User: The target is the archaeal ribosome-associated translation inhibitor RaiA: MEEESRKLGGNIELSGFRDIDSSSMIVLKKIIGNHARRISELAKKMENLHIILKPIHQREKSEKYEVHAKVLDGGKVYASEAVDRNLFVAIDDVLKRVQREME

The starting binder is an antibody Fv: VH: QITLKESGPTLVKPTQTLTLTCTVSGFSLTSYFVHWIRQPPGKALEWLGVITYSGKKYYNAAFMSRLTITKDNSKNQVVLTMNNMDPVDTATYYCARLSYPAMALDYWGQGTLVTVSS VL: DIQMTQSPSSLSASVGDRVTITCKASQDIKTLLAWYQQKPGKAPKLLIYDAKYLQTGVPDRFSGSGYGTDFTFTISSLQPEDIATYFCQQSVEIPLTFGQGTKLEIK

Backbone model:
């Protein structure tokens, strides 16, 4: 099964956000945009920033968001994961973590 | 339906240039990377290079001096050119799509065997 | 370059057996590892990505685990159609590199 993805511009892609409401997406785009600027300053040959929201399978897990981030930079991949009950916190955290991987 | 198919000559003489075309369907070359990989008979897979969705190219250093990858997004084609072929270059050549978010090769062409001999 | 070393290079098992194959990276690749199945005369088929996630359409008898340098691929109950060569691939950096493969046969 191929997950749908969408581009936000500036080589930013999202996967697994199909069911996230439009008001939440407005906030997420703002958070992602702020981090993307810092990530682009760290990168040498940035190709892509990809943010992945993993499927939720349990009632307890449906109250937690698992997000992954991957940065493609000149043939090297930097990756991070974060989990939180608050989607905005999880996204902020995963993007901070991938920045630390890029140092 | 996502497909990739390699086409080109199956027999090449030493010193000649190999040109292979990967024709893709069911996805856009502006959204995905396409990799070239080969497998010599009975041996492990060898990565040759990649063309990104933005058109940047990265090559395996072992082949870099004689390898070129290009693409035409509107024709859904990725082209591998390899100069100065030698019998040791005899292999099955594959093109494959990089899957995101997986960072893995999720769809491969069926491959084409290229034999290099006099 | 990151070298990927598999063991065993071949193995023979009975239908219903649990099969385990290991893959070791020459340096830390975090979770950026994929497992492929290749049947004779066919292209590789992706089974597992990011060390543990099943590709769509792959039976759940296949699984993977690991982090860093040591990775394991498991078939929980071997089926006749699982005769193939299996290999791992790191996706941390170019050149992408593959394990030499494990040939799996049915007794």
């Amino acid at each position: 099964m191929e997950e749908e993805s969408r581009k936000l511009g500036g080589n930013i892609e999202l996967s697994g956000f199909r069911d996230i409401d439009s008001s939440s997406m407005i906030v997420l785009k703002k958070i992602i945009g702020n981090h993307a600027r810092r990530i682009s300053e760290l990168a040498k040959k940035m190709e892509n920033l990809h943010i992945i929201l993993k499927p939720i399978h349990q009632r307890e897990k449906s109250e937690k968001y698992e997000v992954h981030a991957k940065v493609l930079d000149g043939g090297k991949v930097y990756a991070s994961e974060a989990v939180d009950r608050n989607l905005f916190v999880a996204i902020d955290d995963v993007l901070k973590r991938v920045q630390r991987e890029m140092e | 339906q996502i497909t990739l198919k390699e086409s080109g000559p199956t027999l090449v003489k030493p010193t000649q240039t190999l040109t292979l075309t990967c024709t893709v369907s069911g996805f856009s070359l502006t959204s995905y990377f396409v990799h070239w990989i080969r497998q010599p008979p009975g041996k492990a897979l060898e990565w040759l290079g990649v063309i990104t969705y933005s058109g940047k190219k990265y090559y395996n250093a072992a082949f870099m001096s004689r390898l070129t990858i290009t693409k035409d997004n509107s024709k859904n084609q990725v082209v591998l050119t390899m100069n100065n072929m030698d019998p040791v270059d005899t292999a099955t050549y594959y093109c494959a799509r990089l899957s995101y978010p997986a960072m893995a090769l999720d769809y491969w062409g069926q491959g084409t065997l290229v034999t290099v001999s006099s | 370059d990151i070298q990927m070393t598999q063991s065993p290079s071949s193995l023979s098992a009975s239908v219903g057996d649990r099969v385990t194959i290991t893959c070791k990276a020459s340096q830390d690749i975090k979770t950026l590892l994929a497992w492929y199945q290749q049947k004779p005369g066919k292209a590789p088929k992706l089974l597992i990505y990011d060390a543990k996630y099943l590709q769509t359409g792959v039976p759940d008898r296949f699984s993977g685990s690991g982090y860093g340098t040591d990775f394991t691929f498991t078939i929980s109950s071997l089926q006749p159609e699982d005769i193939a060569t299996y290999f791992c691939q790191q996706s941390v950096e170019i050149p992408l590199t593959f394990g030499q493969g494990t040939k799996l046969e049915i007794k």

Where do they meet?

Reply: Every structure and binding outcome here is a prediction, with no measurement behind it. The Fv sits mainly on the target's strands. Its heavy chain covers Glu47, Asn48, His50 and Leu72, while its light chain meets Lys54, Glu66, His68, Lys70 and the stretch from Gly75 to Ala79.

Binder residues carry H: for heavy or L: for light, and target residues have no prefix. Numbering is sequential along each chain. Each candidate is compared with the parent sequence, the best design so far.

User: What does L:p.Glu93Trp do?

Reply: It is expected to reduce affinity. In CDR-L3, L:Glu93 forms a salt bridge with Lys76. Tryptophan removes the charge and adds bulk, either of which may hurt, but the candidate cannot be placed reliably on the target. The parent sequence stays.

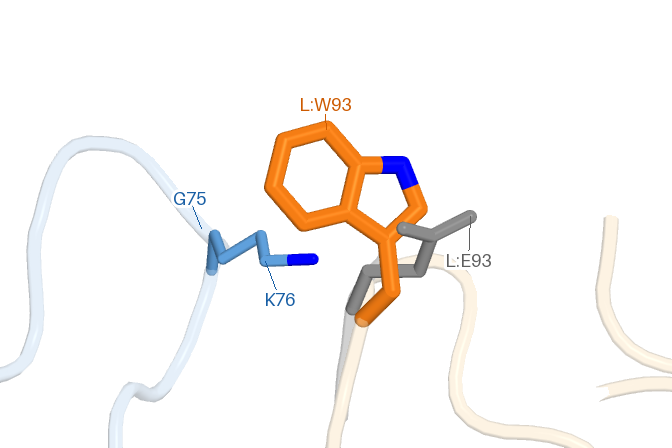
L:p.Glu93Trp beside Gly75 and Lys76, with the old side chain gray, the new one orange and target residues blue. Throughout, dashed lines are the polar contacts of just the one model drawn; the text follows the consensus of the predictions, so the two can differ.

User: And L:p.Tyr53Leu?

Reply: This substitution is also expected to reduce affinity. In CDR-L2, L:Tyr53 rests against Lys54 and His68 and hydrogen-bonds to Glu66. Leucine offers neither the flat ring nor the hydroxyl, a plausible cause, although its own contacts are uncertain.

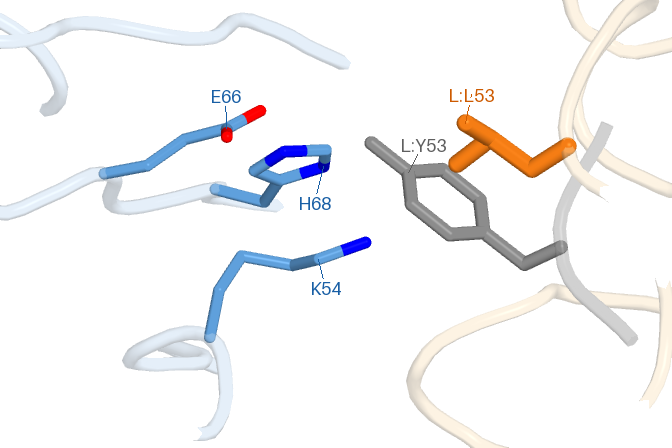
L:p.Tyr53Leu with target Lys54, Glu66 and His68.

User: What about H:p.Ser54Asn?

Reply: It is expected to enhance affinity, and the candidate becomes the parent sequence. In CDR-H2, H:Ser54 hydrogen-bonds to Glu47, whereas asparagine only grazes Asn11. Packing of H:Tyr53 on Asn48 and H:Pro101 on Ile52 also disappears, so the contacts do not explain the gain.

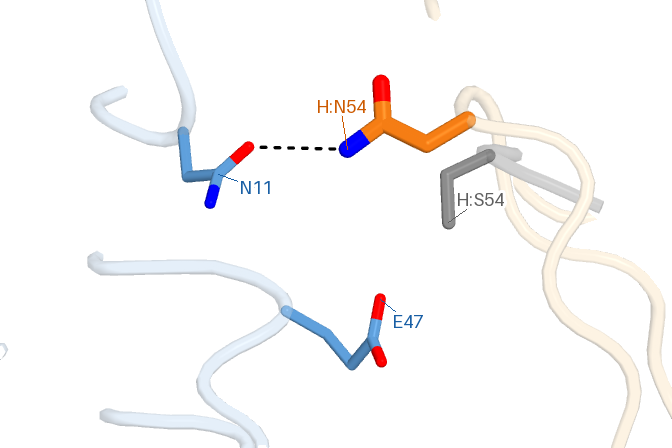
H:p.Ser54Asn with target Asn11 and Glu47.

User: How does L:p.Tyr53Phe fare?

Reply: Reduced affinity is expected. Phenylalanine still lies against Lys54 but loses His68 and the Glu66 hydrogen bond, and H:Tyr53 loses its bond to Asn48. Salt bridges gained elsewhere, including L:Lys52 to Glu66, apparently do not compensate. This suggests that the ring needs its hydroxyl.

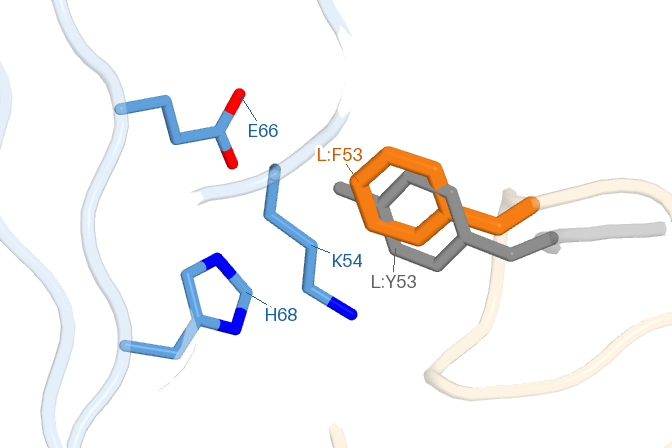
L:p.Tyr53Phe among target Lys54, Glu66 and His68.

User: What happens with H:p.Pro101Asp?

Reply: Affinity is expected to stay about the same, so proline remains. This CDR-H3 residue leans on His50. Aspartate instead hydrogen-bonds to Ser15 and His50, and through its backbone to Lys70, but sits near the negatively charged Glu3. Repulsion and the loss of the H:Tyr53 bond to Asn48 may offset the gains.

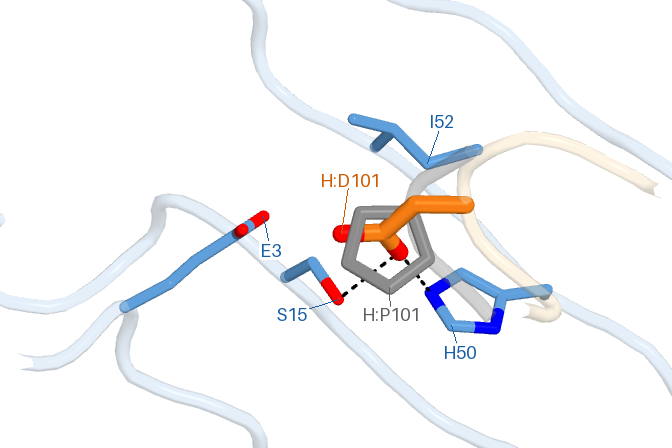
H:p.Pro101Asp with target Glu3, Ser15, His50 and Ile52.

User: And L:p.Asp50Trp?

Reply: It is expected to reduce affinity sharply. L:Asp50, in CDR-L2, forms a salt bridge with Lys70. A large neutral ring cannot supply that charge pairing and might crowd the site, though no dependable model of the complex emerges.

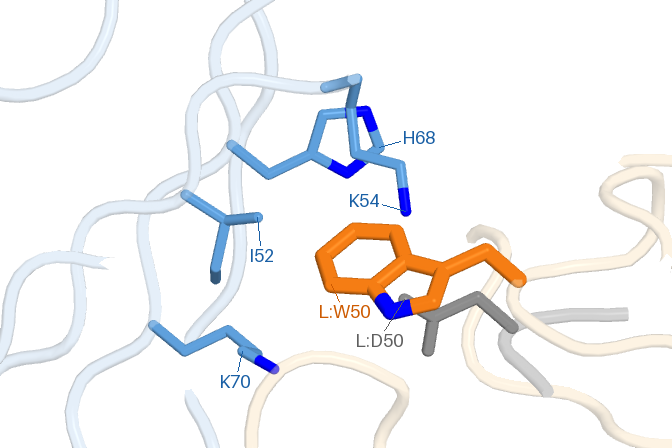
L:p.Asp50Trp with target Ile52, Lys54, His68 and Lys70.

User: What is the effect of L:p.Val92Asn?

Reply: A large reduction in affinity is expected. L:Val92 joins CDR-L3 to Val77 through a hydrogen bond between backbones. Asparagine could in principle make the same bond, so that contact alone does not explain the result. Valine may help shape the loop, but the candidate's placement is too uncertain to tell.

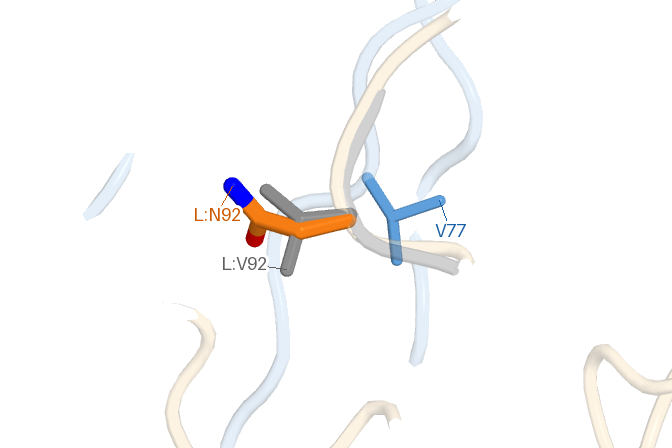
L:p.Val92Asn overlaid on the parent's pose, beside target Val77.

User: How about H:p.Lys56Arg?

Reply: This one is expected to enhance affinity and is carried forward. Both side chains reach from CDR-H2 to lie against Glu47 and form a salt bridge with it, while a contact between H:Tyr100 and Asn48 is lost. Arginine's broad guanidinium group may fit the carboxylate better, though the kinds of contact are unchanged.

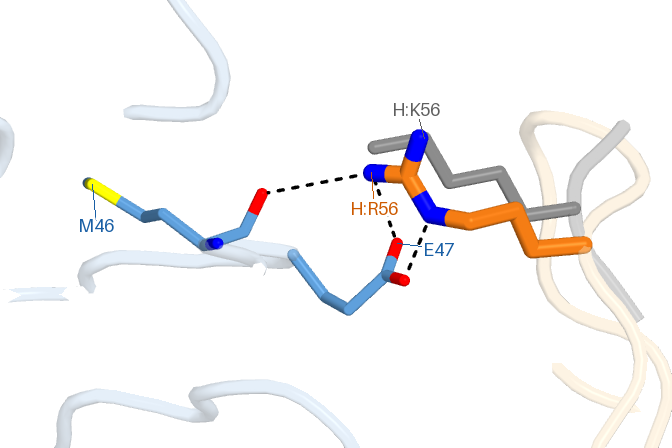
H:p.Lys56Arg beside target Met46 and Glu47.

User: What does L:p.Leu32Tyr do?

Reply: It is expected to reduce affinity greatly. L:Leu32, in CDR-L1, makes a hydrophobic contact with Val77. The longer, more rigid tyrosine may not fit there, but without a trustworthy pose that remains an inference.

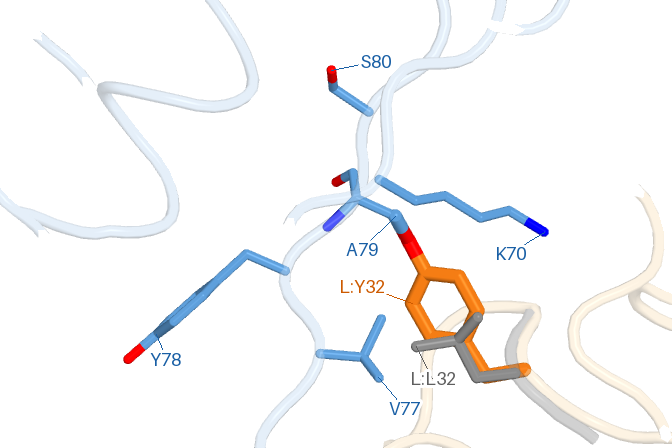
L:p.Leu32Tyr with target Lys70, Val77, Tyr78, Ala79 and Ser80.

User: And L:p.Asp50Tyr?

Reply: Strongly reduced affinity is expected. Like tryptophan, tyrosine removes the negative charge facing Lys70 and leaves the binding arrangement unresolved. These two candidates cannot separate lost charge from added bulk.

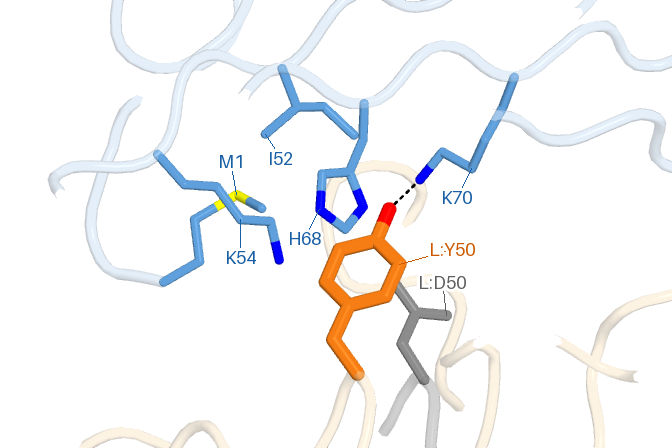
L:p.Asp50Tyr with target Met1, Ile52, Lys54, His68 and Lys70.

User: What about H:p.Asn54His?

Reply: Little change in affinity is expected. Histidine turns a glancing contact with Asn11 into a hydrogen bond, and the H:Pro101 backbone gains one to Lys70. Such bonds may barely repay the cost of displacing water. The parent sequence keeps asparagine.

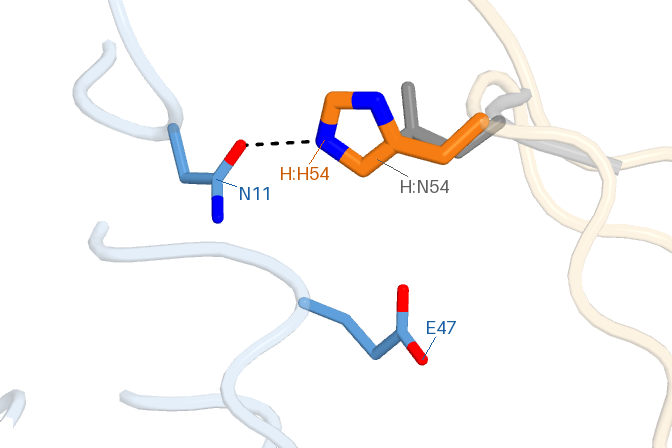
H:p.Asn54His with target Asn11 and Glu47.

User: How does H:p.Tyr100Leu compare?

Reply: It is expected to enhance affinity greatly, giving a new parent sequence. In CDR-H3, tyrosine rests on His50, whereas leucine settles against Asn48. Elsewhere, H:Ser31 gains a hydrogen bond to Lys7, H:Tyr53 gains one to Asn11, and H:Pro101 again meets Ile52. The smaller side chain may let all three heavy-chain loops seat better.

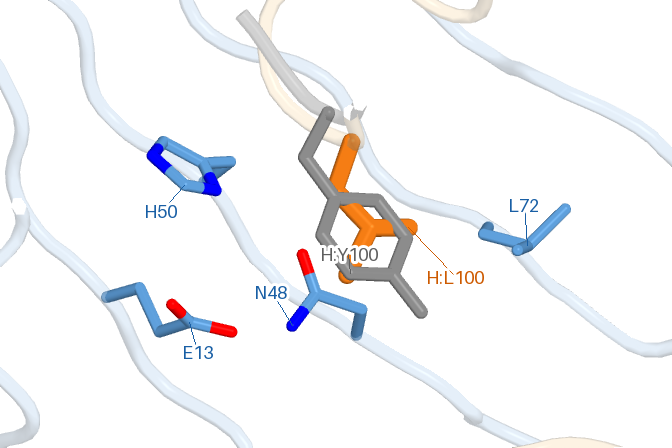
H:p.Tyr100Leu with target Glu13, Asn48, His50 and Leu72.

User: What happens with L:p.Asp50Ala?

Reply: The substitution is expected to reduce affinity sharply. Alanine loses the Lys70 salt bridge and makes no lasting contact. H:Ser31, H:Pro101 and L:Leu32 also let go of Lys7, Ile52 and Ala79, respectively. Since small and large replacements all fare badly, the missing carboxylate is the likeliest shared cause.

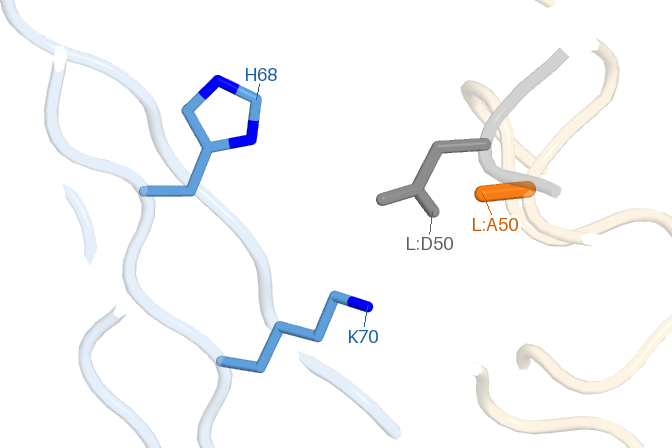
L:p.Asp50Ala beside target His68 and Lys70.

User: And H:p.Asp106Gly?

Reply: A steep reduction in affinity is expected. H:Asp106 has no stable contact with the target, and the glycine candidate has no reliable pose, so contacts give no explanation. Aspartate may support the base of CDR-H3, which flexible glycine could loosen.

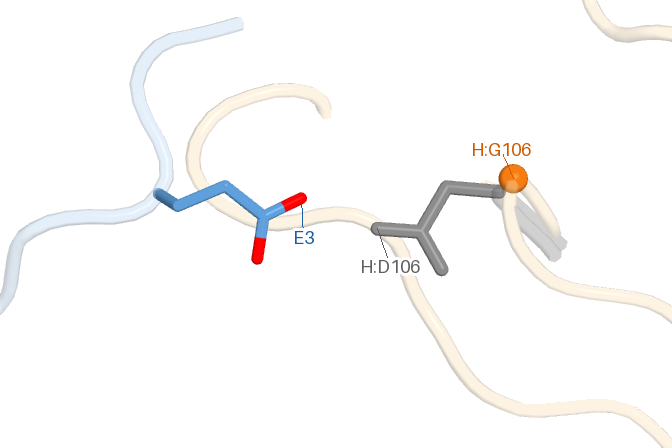
H:p.Asp106Gly overlaid on the parent's pose, with target Glu3.

User: What does L:p.Gln55Tyr do?

Reply: Expected affinity is about level, and glutamine stays. This CDR-L2 position loses its hydrogen bond to the Met1 backbone, and tyrosine finds no regular partner. Meanwhile H:Met103 meets Lys70 and L:Tyr49 hydrogen-bonds to Lys54, perhaps balancing the loss.

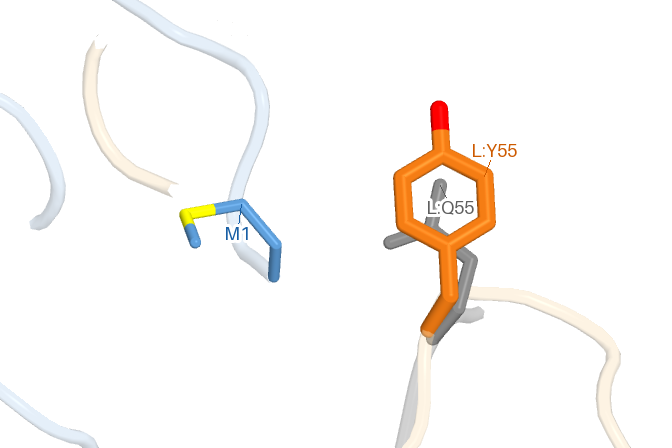
L:p.Gln55Tyr with target Met1.

User: How about H:p.Tyr107Trp?

Reply: It is expected to leave affinity essentially unchanged and is not kept. Neither ring, at the end of CDR-H3, engages the target consistently. A backbone hydrogen bond appears between H:Thr30 and Lys7, with no evident benefit.

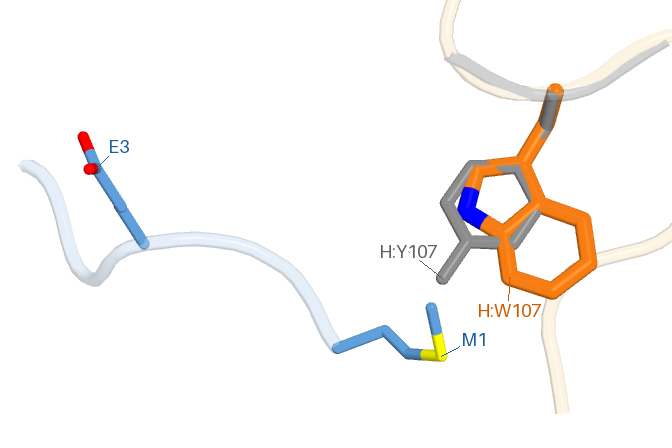
H:p.Tyr107Trp with target Met1 and Glu3.

User: And L:p.Tyr53Asn?

Reply: This is expected to reduce affinity. Asparagine merely brushes Lys54, giving up the His68 packing and the Glu66 hydrogen bond, while L:Leu32 loses Ala79. It is polar but probably too short. Together with leucine and phenylalanine, it suggests that the position needs both ring and hydroxyl.

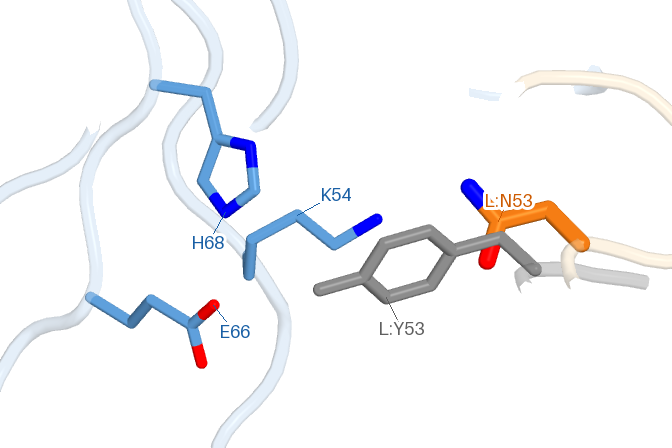
L:p.Tyr53Asn with target Lys54, Glu66 and His68.

User: What about H:p.Phe33Ser?

Reply: Greatly reduced affinity is expected. In CDR-H1, H:Phe33 presses against Leu72, whereas serine holds no contact. H:Ser31 also loses Lys7 and H:Tyr53 loses Asn11, although H:Arg56 gains a bond to the Lys45 backbone and H:Met103 meets Lys70. A small polar side chain probably leaves the hydrophobic Leu72 poorly covered.

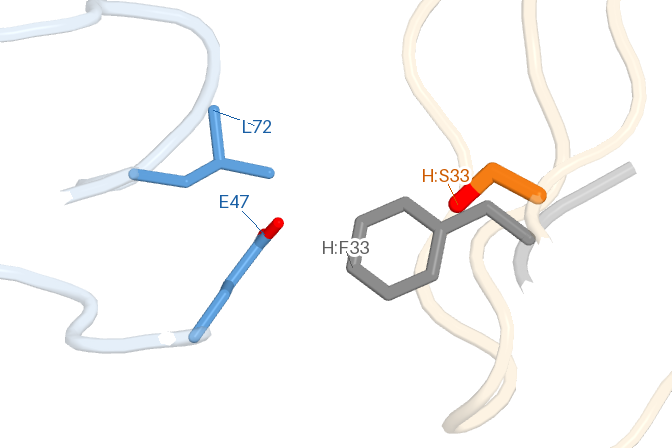
H:p.Phe33Ser with target Glu47 and Leu72.

User: Which design is best overall?

Reply: The one carrying H:p.Ser54Asn/H:p.Lys56Arg/H:p.Tyr100Leu. Together these substitutions are expected to enhance affinity greatly over the start, and the interface is modelled with confidence.

Its sequence is: VH: QITLKESGPTLVKPTQTLTLTCTVSGFSLTSYFVHWIRQPPGKALEWLGVITYNGRKYYNAAFMSRLTITKDNSKNQVVLTMNNMDPVDTATYYCARLSLPAMALDYWGQGTLVTVSS VL: DIQMTQSPSSLSASVGDRVTITCKASQDIKTLLAWYQQKPGKAPKLLIYDAKYLQTGVPDRFSGSGYGTDFTFTISSLQPEDIATYFCQQSVEIPLTFGQGTKLEIK

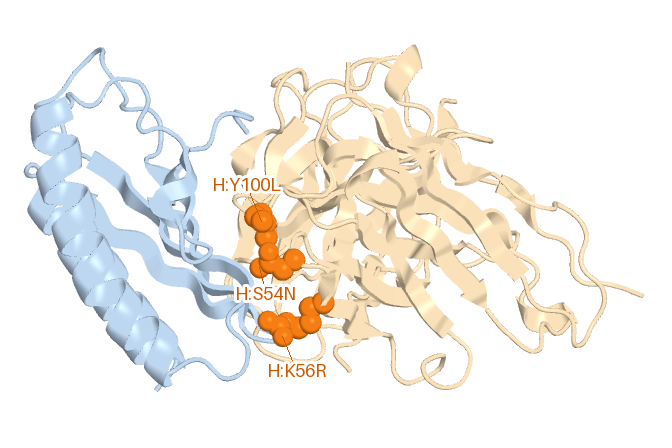
The whole final complex, with the target pale blue, the binder pale orange and side chains that differ from the start as orange spheres.

User: What does this target want from a binder?

Reply: The predictions favor matched charges, with aspartate at L:50 facing Lys70 and arginine at H:56 facing Glu47. They favor hydrophobic cover from H:Phe33 on Leu72 and L:Leu32 on Val77 and Ala79, and a tyrosine at L:53 spanning Lys54, His68 and Glu66. Leucine is preferred to tyrosine at H:100, while asparagine and histidine serve similarly at H:54. In CDR-L3, L:Val92 and L:Ile94 make backbone bonds to Val77 and Gly75. Glutamate is preferred to tryptophan at L:93, although its salt bridge is absent from the final model.

They disfavor neutralizing L:Asp50, stripping L:Tyr53 of its ring or hydroxyl, enlarging L:Leu32 to tyrosine, and putting small polar residues in place of H:Phe33 or L:Val92. They also favor keeping H:Asp106, which seems to matter even without a steady hold on the target.